# Side-chain recognition of the methyltransferase RsmD by a nanobody

A helical surface that mixes hydrocarbon with polar and charged groups poses a problem of balance: a binder must cover the nonpolar parts without stranding groups that would otherwise hydrogen-bond to water. The site examined here, on the 16S rRNA (guanine(966)-N(2))-methyltransferase RsmD from an unclassified betaproteobacterium, was of this kind, with proline, leucine and isoleucine set among serines and acidic residues. All structures were modelled, and every statement about binding rests on a computed assessment of the interface rather than on measurement.

Target sequence: MVRIIAGRWKRKQLIVLDKKNLRPTPSKIRETLFNWLTLRLDLSSALVLDLFCGSGALGIEAASRGAKQVNFIDSDQKVVDQLNYFIEGLGNPKNIKTYCKEAIEWLKLNQNAKFDLVFLDPPFESSLITETLPILYNQVNYNGYIYVEYDKEMNSLFDSIGFEVVRVGKSGAVRYCLITKK

Starting nanobody sequence: QVQLVESGGGLVQTGGSLRLSCAASGRTDGIIIMGWFRQAPGKEREFVSSIILPNDLTFYANSVKGRFTISRDNAKNTVYLQMNSLKAEDTAVYYCAAFAIVKGKNGYSYLEEYWGQGTQVTVSS

Residues are numbered sequentially along each chain, without an antibody numbering scheme. In the starting model, the nanobody's CDR2 lay against target P134, Y137 and S160 to G162, while CDR3 reached S127, T130, E131, K152, S156 and L157. I32 and I33 of CDR1 and the framework residues F37 and F47 added further packing. Each design was made from, and compared with, the best one so far, termed the incumbent.

## 1. F99H

Replacing F99 in CDR3 with histidine was computed to be unfavorable. Both rings rested on target S156 and L157, and the nanobody's E113 even gained a hydrogen bond to S156. The contacts alone did not explain the decline, but the smaller, more polar imidazole was probably a poorer partner for the leucine. The starting design remained the incumbent.

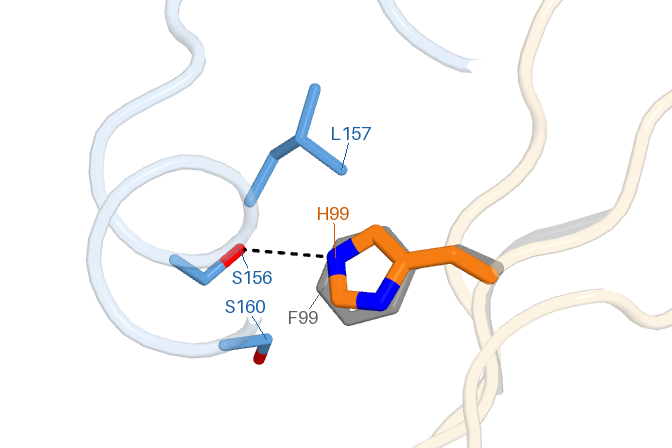
F99H beside target S156, L157 and S160, with the old side chain in gray, the new one in orange and the target's residues in blue. The close-ups each come from a single predicted structure, whose polar contacts are dashed; some don't hold up in repeat predictions, and the text doesn't count them.

## 2. P54F

The CDR2 substitution P54F was predicted to be helpful. Proline had made no lasting contact with the target, whereas phenylalanine lay against P134 and I135, and I101 of CDR3 also came to touch target T130. The ring presumably reached helical hydrocarbon that the compact proline had left uncovered. This design became the incumbent.

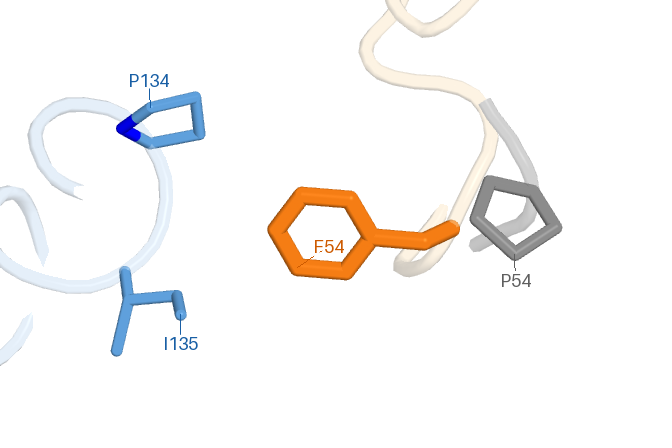
P54F shown with target P134 and I135.

## 3. Y110W

Tryptophan in place of Y110 in CDR3 was predicted to be harmless, though no better. Either side chain only grazed target S127, so the larger ring apparently found nothing more to cover. The neighboring S109 gained a hydrogen bond to S127 without evident benefit, and the substitution was not kept.

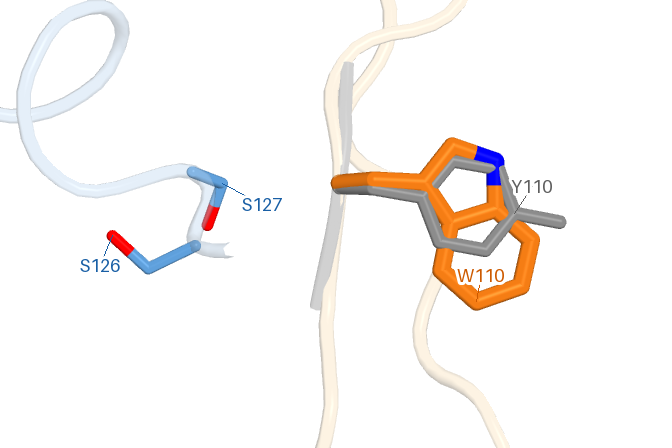
Y110W shown with target S126 and S127.

## 4. Y108W

Y108W, also in CDR3, was computed to be neutral. Tyrosine and tryptophan each brushed target E125, an acidic loop residue that probably offered little to a broader aromatic face. The incumbent stood.

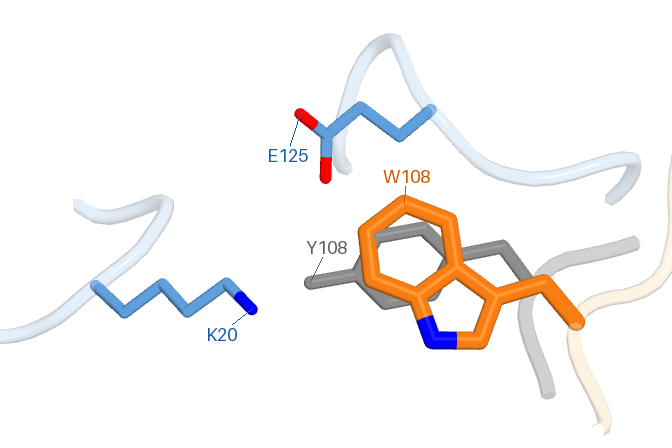
Y108W shown with target K20 and E125.

## 5. I33L

Exchanging I33 in CDR1 for leucine was predicted to be severely harmful. Isoleucine had packed against target I161; leucine kept that contact and also met S160, so no lost contact accounted for the result. Because the two isomers differ in where they branch, the likeliest inference was a tight fit that depended on shape. I33 was retained.

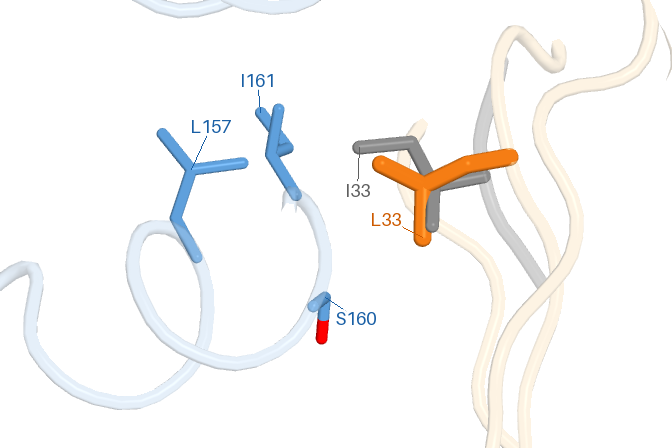
I33L shown with target L157, S160 and I161.

## 6. F54I

In CDR2, F54I was computed to be unfavorable. The phenyl ring's packing against target P134 and I135 disappeared, and isoleucine, like the original proline, held no stable contact. Hydrophobicity alone thus seemed insufficient at a position that needed reach. F54 stayed.

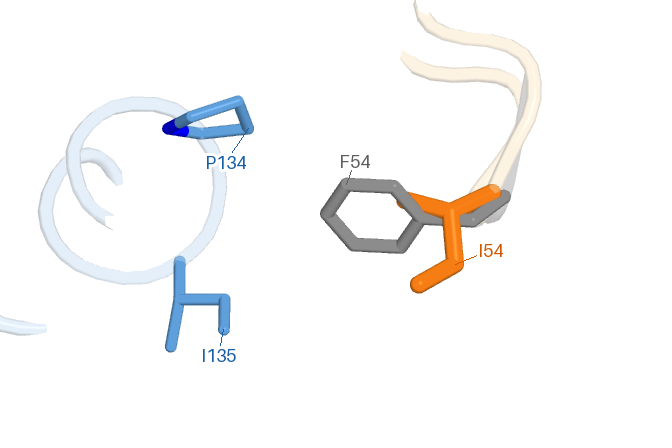
F54I shown with target P134 and I135.

## 7. F59L

The computed effect of F59L, in CDR2, was strongly unfavorable. Phenylalanine had bridged target Y137, I161 and G162, but with leucine the complex could not be modelled with confidence, leaving no reliable contacts to compare. A flat ring may have been needed to span this junction of helices and loop. The design was discarded.

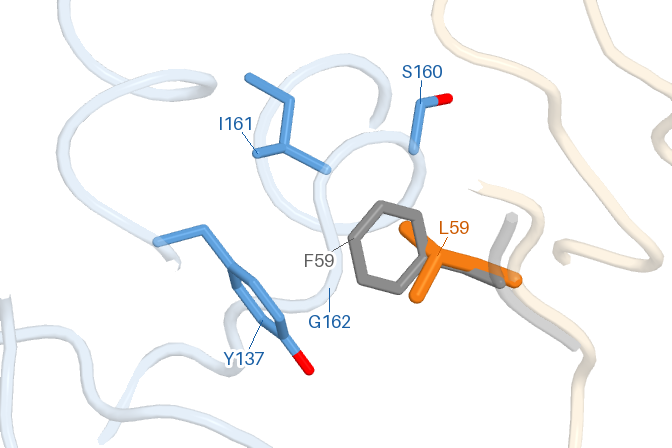
F59L shown with target Y137, S160, I161 and G162.

## 8. L57I

L57I, another CDR2 substitution, was predicted to be harmful. Leucine had lightly touched target Y137 and N138, and isoleucine only skimmed N138. Branching nearer the backbone may have drawn the side chain away from the tyrosine, although such faint contacts supported no firm explanation. The incumbent was unchanged.

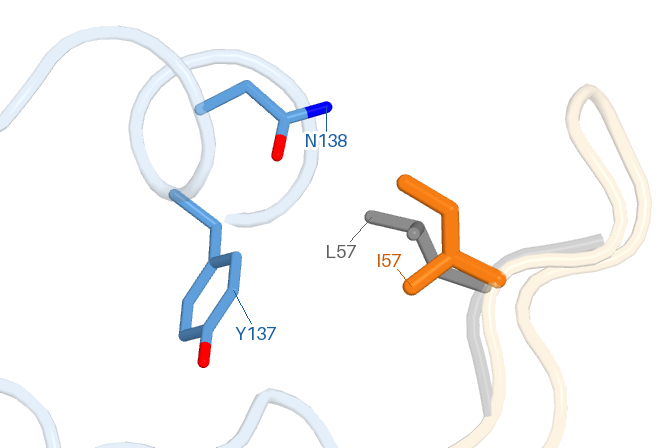
L57I shown with target Y137 and N138.

## 9. F59R

Arginine in place of F59 was predicted to be very harmful. It preserved the packing on target Y137, I161 and G162 and added a hydrogen bond to the I161 backbone. Elsewhere, the nanobody's W115 met target S156 while I101 lost T130. Together with the leucine result, this suggested that neither an aliphatic chain nor a flexible cation could replace the aromatic ring, even when the same residues were touched. F59 was kept.

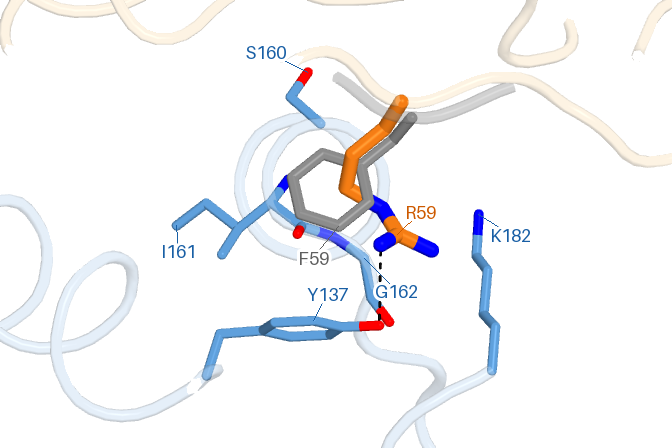
F59R shown with target Y137, S160, I161, G162 and K182.

## 10. L57Q

Glutamine at position 57 was computed to be favorable. Where leucine had made only glancing contact, glutamine packed against target Y137 and hydrogen-bonded to N138. Its methylenes could lie along the ring while its amide paired with the asparagine, a dual role open to neither leucine nor isoleucine and the probable source of the gain. The new incumbent carried P54F and L57Q.

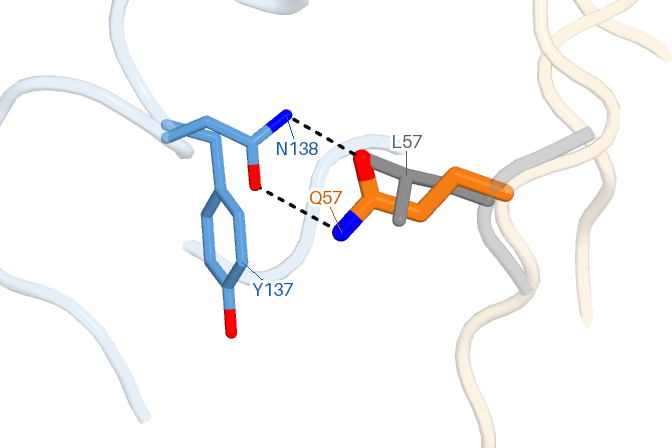
L57Q shown with target Y137 and N138.

## 11. F99S

Reducing F99 to serine was computed to be highly unfavorable. Packing against target S156 and L157 vanished, and the nanobody's I101 lost its contact with T130. A new hydrogen bond from Y108 to target N21 did not compensate. The decline was steeper than it had been with histidine, consistent with a need for a large, mostly nonpolar side chain. The design was set aside.

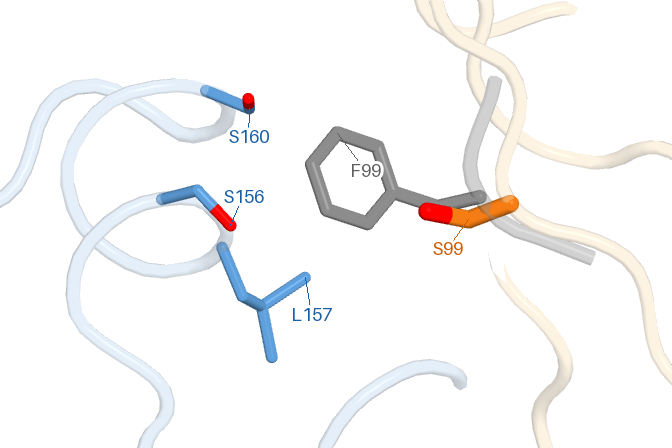
F99S shown with target S156, L157 and S160.

## 12. F99Y

F99Y was predicted to be harmless, with no clear gain. Tyrosine maintained the packing on target S156 and L157 and hydrogen-bonded to the L157 backbone, while Y108 again bonded to target N21. The benzene ring shared with phenylalanine appeared to be what mattered, and the added bond may merely have repaid the cost of taking a hydroxyl out of water. F99 remained.

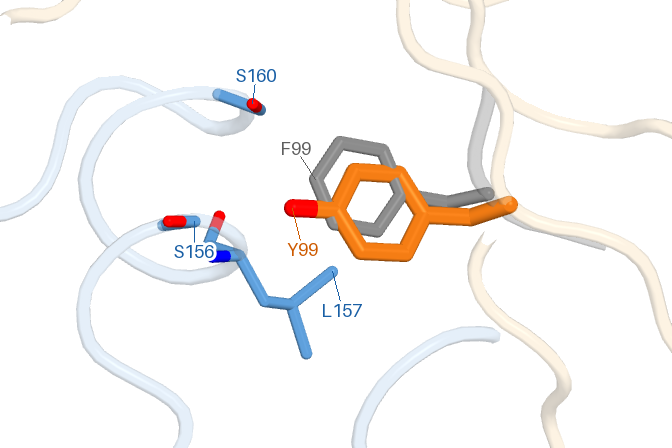
F99Y shown with target S156, L157 and S160.

## 13. Y110S

Shortening Y110 to serine was computed to make little difference. In this incumbent the tyrosine rested on target E125, whereas serine scarcely reached S127. The nanobody's Y108 took up packing on E125, and I52 gained contact with target P134. Since both tryptophan and serine were tolerated, this side chain seemed to contribute little. The substitution was not adopted.

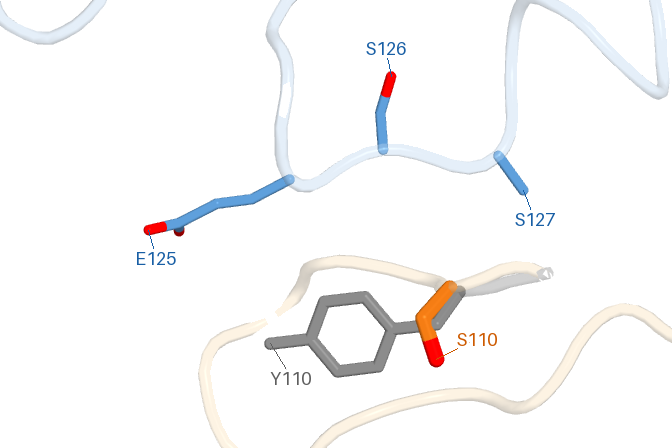
Y110S shown with target E125, S126 and S127.

## 14. L111A

The CDR3 substitution L111A was predicted to be markedly helpful. Leucine had packed against target T130; alanine, although smaller, contacted both S127 and T130, and framework W115 came to rest on target S156. Removing bulk plausibly let the loop settle closer to the helix. The W115 contact was unlikely to suffice alone, having also appeared with F59R. L111A joined P54F and L57Q in the incumbent.

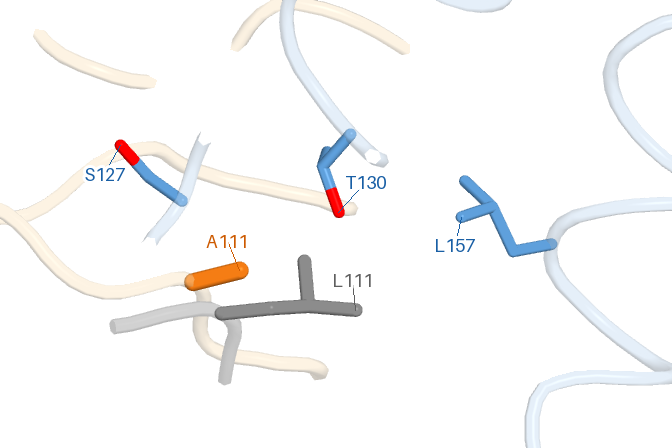
L111A shown with target S127, T130 and L157.

## 15. S109R

S109R, in CDR3, was computed to be neither favorable nor unfavorable. A backbone-to-backbone hydrogen bond with target S127 gave way to a salt bridge with E131. The exchange may have been roughly even, as ion pairs often gain little once desolvation and lost side-chain freedom are paid for. S109 was retained.

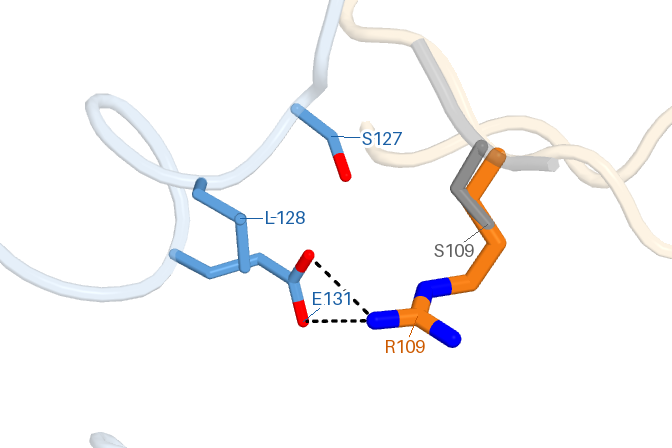
S109R shown with target S127, L128 and E131.

## What the target asks of a binder

The best design combined P54F, L57Q and L111A. It was predicted to be far better than the starting nanobody, and its interface was modelled with confidence.

Final nanobody sequence: QVQLVESGGGLVQTGGSLRLSCAASGRTDGIIIMGWFRQAPGKEREFVSSIILFNDQTFYANSVKGRFTISRDNAKNTVYLQMNSLKAEDTAVYYCAAFAIVKGKNGYSYAEEYWGQGTQVTVSS

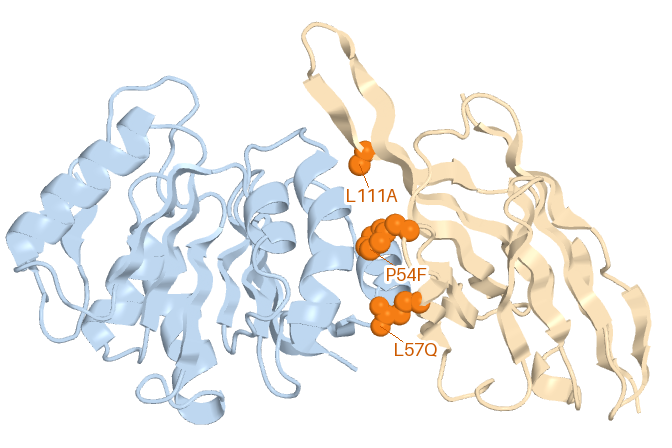
The whole final complex, with the target in pale blue, the nanobody in pale orange and the side chains that differ from the start as orange spheres.

The predictions favored aromatic rings at three nanobody positions: phenylalanine at 54 over target P134 and I135, phenylalanine at 59 across Y137, I161 and G162, and phenylalanine or tyrosine at 99 against S156 and L157. They also favored isoleucine at 33 against target I161, glutamine at 57 to engage both Y137 and N138, and a small residue, alanine, at 111 beside S127 and T130. The nanobody's I32, F37, F47, S50, I101 and W115 also contacted the target but were never varied, while positions 108 to 110 tolerated every substitution tried without benefiting.

The predictions argued against replacing the key rings with aliphatic, small polar or charged side chains, against swapping isoleucine and leucine as if they were equivalent, and against leucine's bulk at 111. An added hydrogen bond or salt bridge was no guarantee of improvement; the computed gains all came with closer packing against the target's helices.